# Redesigning a nanobody against a Neisseria glycosyltransferase

The starting design is a 122-residue nanobody that lies across a helix, a loop and a strand of a Neisseria glycosyltransferase family 2 protein. Every structure and binding effect here comes from computation, not measurement.

Target sequence: MQPLVSVLICAYNVEKYFAQSLAAVVNQTWRNLDILIVDDGSTDGTLAIARRFQEQDSRIRILAQPRNSGLIPSLNIGLDALAKSGGGEYIARTDADDIAAPD

Starting nanobody: QVQLVESGGGLVQAGGSLRLSCAASGSVSSIYRMGWYRQAPGKQRELVAVINSRGYPNYADSVEGRSTISSDNAKNTVYLQLSSLKPEDTAVYYCNANLDADSDSGYERDYWGQGTQVTVSS

This is the structural model for those sequences.
């Protein structure tokens, strides 16, 4: 039995490695995941990559912002969404700005 | 704007089955995922099952093997079949829809139904 783990991914202009990072998350041995991607107004292919993964994996949901607002606002937006739906305790980051999650 | 109407809740004996329905109306073309959450009194809301627009389902561990989520895209309706029901399945079941963010808001749009009570007696 696996308790639910929420994965919060804040992404901004990471098209070069985002598919690889998302693949690592969706292929984790811990399968009971709620995956929330906050796209912080990317201008490259980052959002398109997120949508392609979401089409193949119903654990993924996406919050796309209209323009870049920075890492902290993106985290707060994501944490608020997770609180509304009863998310878990873990945060994972995949962009150039490191955010350590207590897990 | 989307309206979600749940049906199919009620009282059922342990070991029994129920089929919940959620019909979506309004701006339904933006919906990319629908599903069910539940909340028992004094507990956090928890995911039960979701299905995305490509038909891929995902189930919470607590109901995996005893539930089936399906969709009828022509009617914009999702169904949750619950079987082998237990008293701990007693909760209000909420339909949820996730929509693509529009260009003005930048946020994923969430819609929730009013909920339907499921009570499982011993």

Residues are numbered sequentially along each chain, without an antibody numbering scheme. CDR1 meets target Q54, S58, R61 and I62, while CDR2 follows target Q54 through R59. CDR3 reaches target R51, R61, I62 and I77, and framework residues rest against target K84 and S85. Each step makes replacements in the baseline, the best design so far.

## CDR1, CDR3 and the surrounding contacts

What is the predicted binding outcome of R33S/G106Y? A large reduction, with no reliable docking. Binder R33 hydrogen-bonds to the backbone of target S58, despite sitting near the like charge of target R61, and serine may be too short to do so. Tyrosine also adds bulk where binder G106 skims target L63 through P66. Either could be responsible.

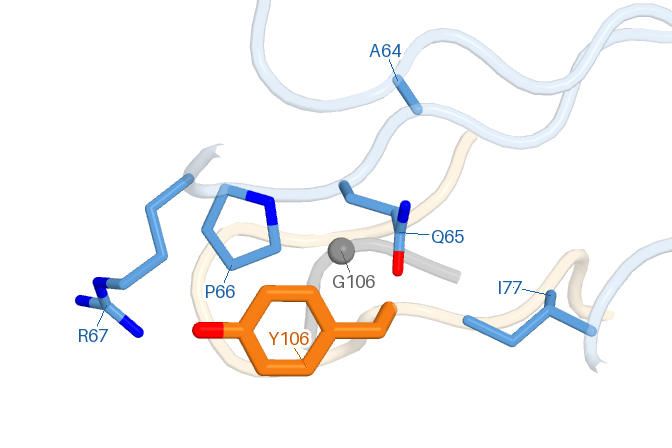
G106Y near target A64, Q65 and P66, with the variant laid onto the earlier pose; old side chains are gray, new ones orange and target residues blue. Dashes in these pictures mark polar contacts in a single prediction; some don't hold up in repeat predictions, and the text doesn't count them.

Is predicted binding preserved, improved or reduced following Y32S/N58Y/E108G? Preserved, and the baseline stays. Binder S32 trades tyrosine's packing and its bond to target I62 for a hydrogen bond to target Q54. Binder Y58 adds bonds to target R31 and N32, while G108 exchanges packing for a main-chain bond with target A64. Gains and losses may cancel.

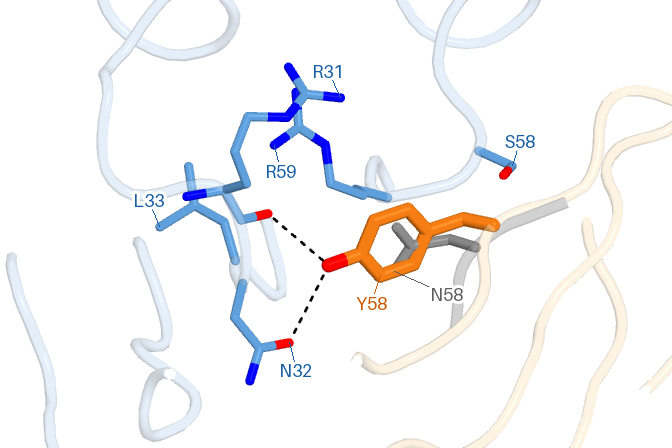
N58Y beside target R31, N32, S58 and R59.

Is R54M/Y107N/D110L predicted to be the better binder? No, it is predicted far worse and finds no convincing pose. Methionine cannot keep binder R54's salt bridge to target E55, and asparagine offers less surface than the Y107 ring against target I77. Binder D110 only grazes target K84. No single cause can be picked out.

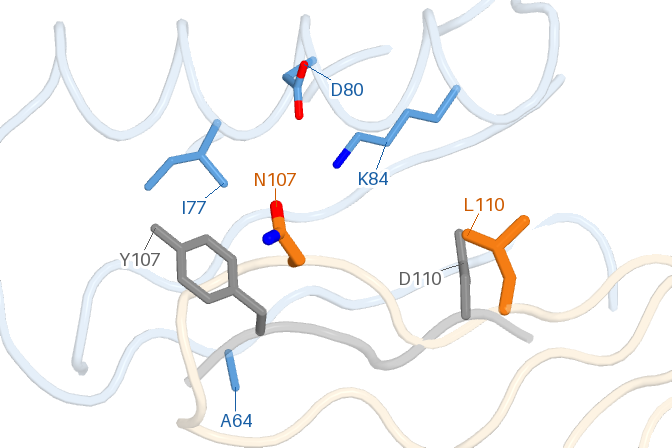
Y107N and D110L near target I77, D80 and K84.

## CDR2 along the target loop, and its neighbours

Would ordering Y56K/P57T give a better predicted binder? Yes, and it becomes the baseline. Binder Y56 lies against target E55 and Q56 and bonds through its backbone to target S58, whereas lysine only brushes them. Binder T57 keeps proline's backbone bond to target S58. The contacts do not explain the gain, though lysine may suit the nearby acidic target E55 and D57.

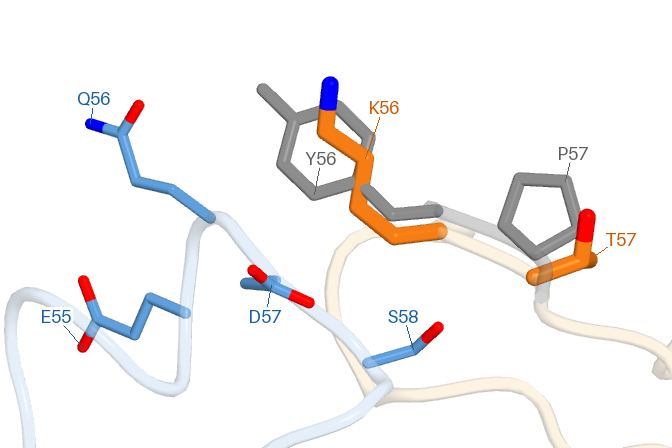
Y56K and P57T beside target E55, Q56, D57 and S58.

Is Y32F/N58V a stronger or weaker binder in the model? Much weaker, with no dependable placement. Phenylalanine lacks the hydroxyl with which binder Y32 presumably bonds to the backbone of target I62. Branched valine might also disturb the backbone bond from binder position 58 to target S58.

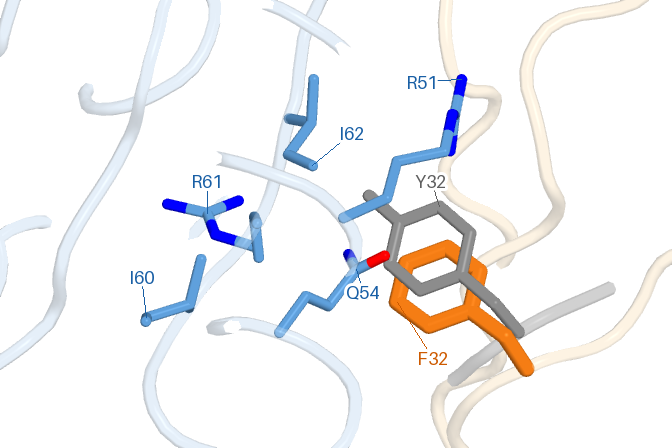
Y32F near target Q54, R61 and I62.

Does Y32L/A101P raise predicted binding? It does not; it lowers it. Binder L32 makes a backbone bond to target Q54 but loses tyrosine's packing and its bond to target I62. Binder P101 adds target L47 to alanine's contact with target A64, and binder D110 gains a salt bridge to target R61. The losses at position 32 may outweigh these additions.

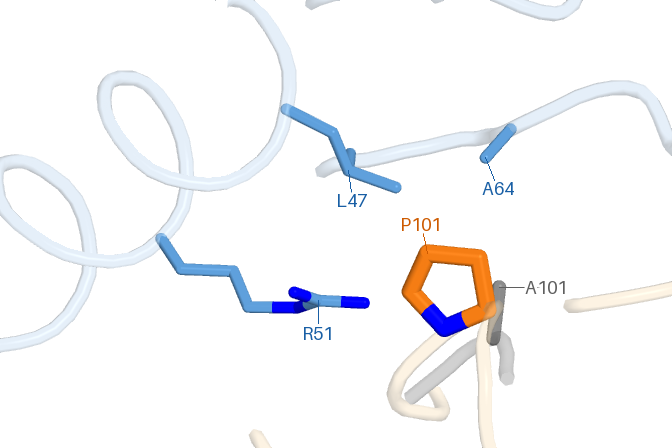
A101P near target L47, R51 and A64.

What outcome is computed for R54S/N58R/E108D? A large reduction, with the docking left uncertain. Serine removes binder R54's salt bridge to target E55. Arginine at binder position 58 brings positive charge beside target R59, and aspartate shortens binder E108, which rests against target L63. Any of these could contribute.

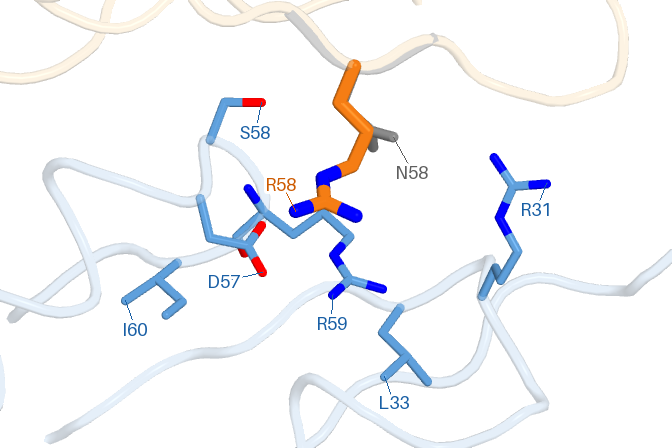
N58R near target R31, S58 and R59, with the variant laid onto the earlier pose.

Does Y32R/T57E/Y107V preserve, improve or reduce modelled binding? It reduces it sharply, leaving no trustworthy pose. Arginine replaces the binder ring lying against target R61, so repulsion is plausible. Glutamate puts an acid where binder T57 bonds to target S58, between acidic target D57 and the rest of the loop. Binder Y107 has only a glancing contact with target P66 to lose.

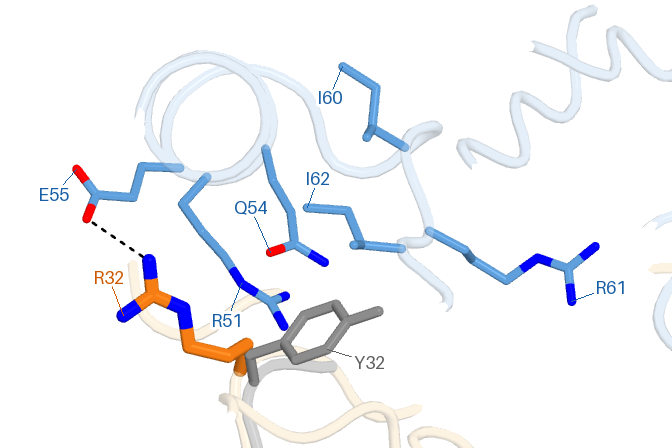
Y32R near target R51, Q54, R61 and I62.

Is R54S/K56L/A101L predicted to beat the baseline? No, it is predicted far worse and does not settle on the target. Both positive binder charges near target E55 disappear, including the R54 salt bridge. Leucine also enlarges binder A101, which touches target A64. The lost charges are a plausible cause, though untested alone.

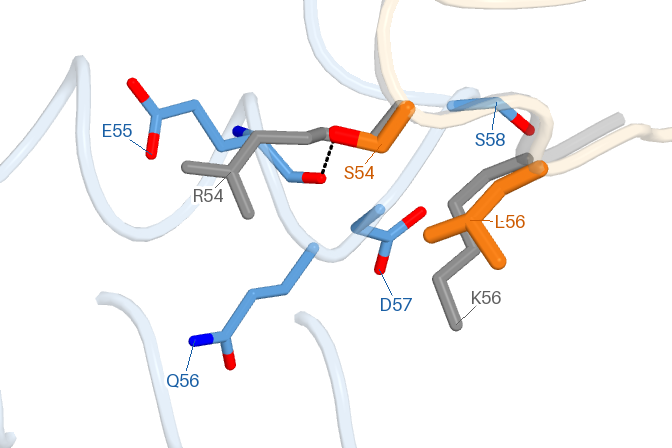
K56L and R54S beside target E55, Q56, D57 and S58.

Would ordering K56Y/T57P/D110E be expected to give a better binder? No, a worse one. Binder Y56 and P57 restore the original CDR2 contacts with target E55, Q56 and S58. Binder E110 forms a salt bridge to target R61, where aspartate has no steady partner. More contacts do not help here, which again suggests that the K56/T57 pair is preferred.

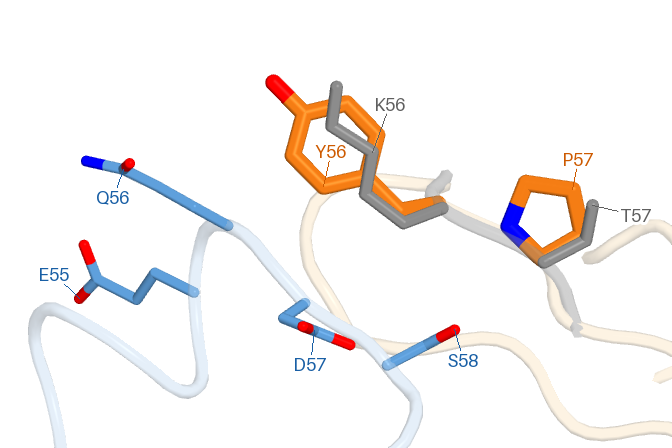
K56Y and T57P beside target E55, Q56 and S58.

Is N52S/N58Y/A101L predicted to bind more strongly or more weakly? Far more weakly, with no credible pose. Binder N52 bonds to the backbone of target Q54 and touches target S58, and serine may fall short. Tyrosine at binder position 58, beside target R59, was tolerated in an earlier combination. That points tentatively to N52S or the added bulk of A101L near target A64.

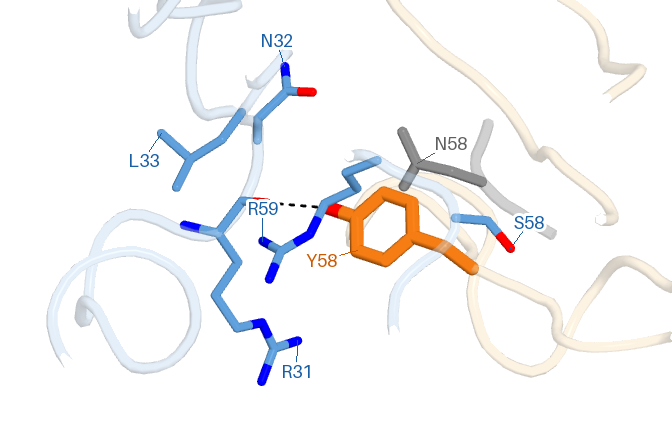
N58Y near target R31, N32, S58 and R59.

## Around the target's R51, Q54 and R61

Does Y32Q/D100I/D110E raise computed binding? It does, by a large margin, and becomes the baseline. Binder Q32 exchanges the ring's contacts for a backbone bond to target Q54. Binder I100 gives up aspartate's salt bridge and only brushes target R51, while E110 pairs with target R61.

Elsewhere, binder N98 bonds to the backbone of target I62, G106 bonds to target R51 and Y107 meets target A64, although N52 loses its packing against target S58. CDR3 may sit better overall, but no one replacement can take the credit.

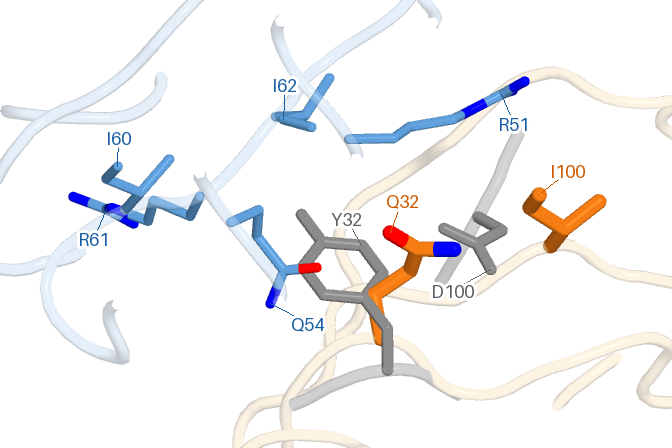
Y32Q and D100I near target R51, Q54, R61 and I62.

What does R54N/K56Y do to predicted binding? It reduces it. Binder N54 still touches target E55 but swaps the salt bridge for a hydrogen bond to that residue's backbone. Binder Y56 lies more fully against target E55 and Q56 than lysine does. Added packing seems a poor substitute for positive charge here.

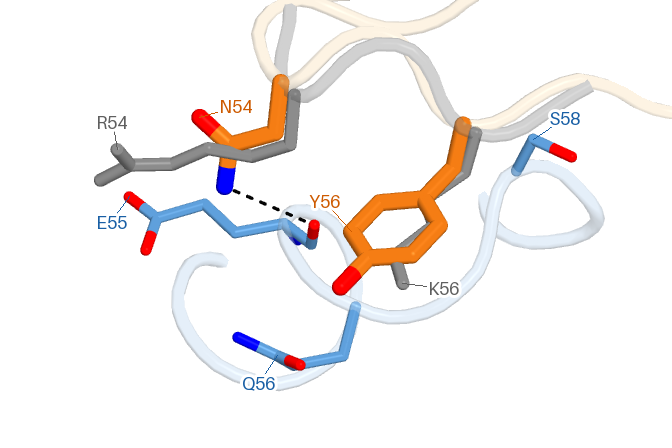
K56Y and R54N beside target E55, Q56 and S58.

Is modelled binding preserved, improved or reduced after T57A/Y107W? Greatly reduced, and the nanobody shifts. Binder A57 loses threonine's backbone bond to target S58. Binder W107 keeps target Q65 and P66 but trades target A64 for I77. CDR1 also loses contacts with target Q54 and R61. The bigger ring may displace the binder, or the loosened CDR2 may let it slide.

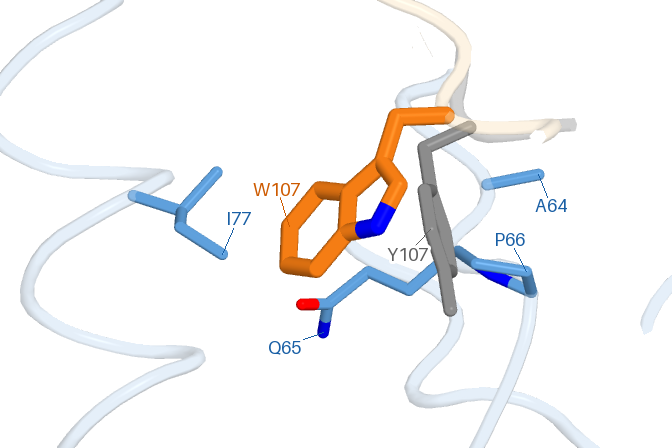
Y107W near target A64, Q65, P66 and I77, with the old binder laid onto the new pose.

Is Q32L/I100L/R109K the better binder by prediction? No, it is far worse and cannot be placed reliably. Binder Q32, whose backbone bonds to target Q54, loses its polar side chain. The other replacements are conservative, at binder positions that only skim target R51, L63 and P66. Leucine at position 32 also features in an earlier decline, making it a suspect without proving the case.

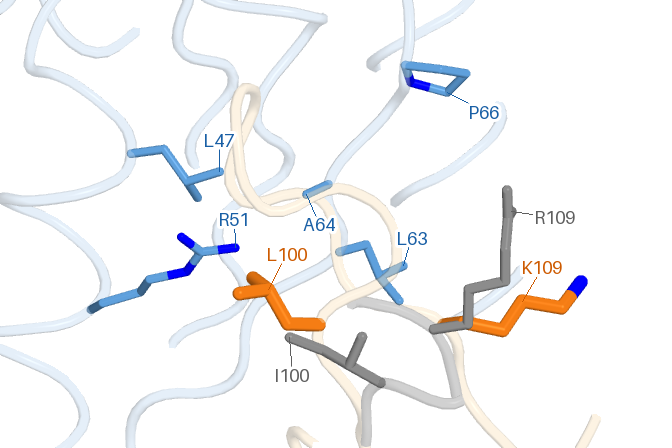
R109K and I100L near target R51, L63 and P66, with the variant laid onto the earlier pose.

Would ordering A101L/E108A give a better binder, as modelled? Yes, and it becomes the baseline. Neither residue at binder position 101 holds a steady target contact. Binder A108 sheds glutamate's packing and its salt bridge to target R51 but keeps the main-chain bond with target A64.

Binder Q32 now nestles against target Q54 and I62 and bonds to the I62 backbone, as N98 loses that bond and Y107 leaves target A64. A smaller residue 108 may make room for Q32. Since A101L also appears in two sharp declines, it is either context-dependent or was not their cause.

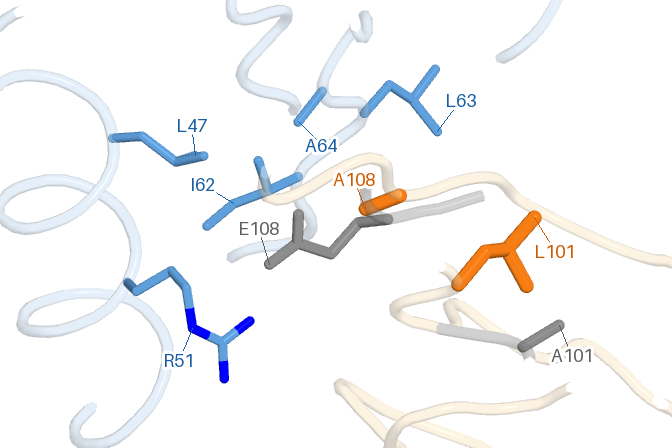
E108A and A101L near target R51, I62, L63 and A64.

## The whole interface

The best design carries Y32Q/Y56K/P57T/D100I/A101L/E108A/D110E. It has a confidently modelled interface and is predicted to bind far better than the start.

Final nanobody: QVQLVESGGGLVQAGGSLRLSCAASGSVSSIQRMGWYRQAPGKQRELVAVINSRGKTNYADSVEGRSTISSDNAKNTVYLQLSSLKPEDTAVYYCNANLILDSDSGYAREYWGQGTQVTVSS

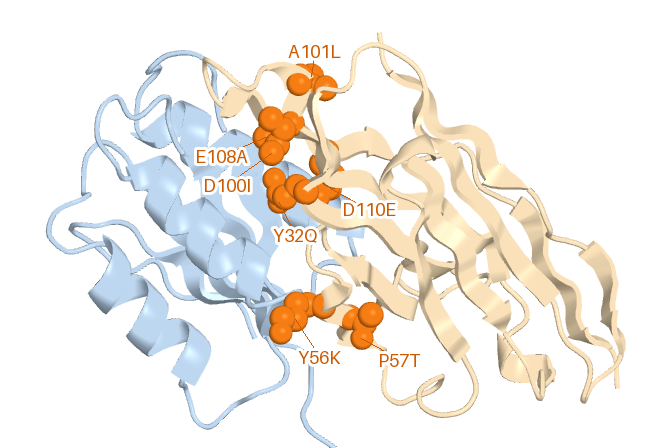
The whole final complex, with the target pale blue, the binder pale orange and side chains that differ from the start as orange spheres.

Because replacements always come in groups, preferences at single positions remain inferences. Along target Q54 through S58, the predictions favor positive charge at binder R54 and K56, together with hydrogen bonds to the target backbone from R33 and N52. Binder T57 and N58 hold target S58 through their own backbones.

Against target Q54, R61 and I62, they favor a neutral side chain able to hydrogen-bond at binder position 32, with glutamine in the best design. In CDR3, the favored combination has isoleucine at 100 against target R51, tyrosine at 107 against target Q65 and P66, alanine at 108 bonding through its backbone to target A64, and glutamate at 110 pairing with target R61. Framework Y37, R45 and W112 cover target K84 and S85.

The predictions argue against removing binder R54 or K56, placing leucine, phenylalanine or arginine at position 32, or replacing Y107. They also discourage choosing by contacts alone, since both of the CDR3 improvements give up a salt bridge to target R51.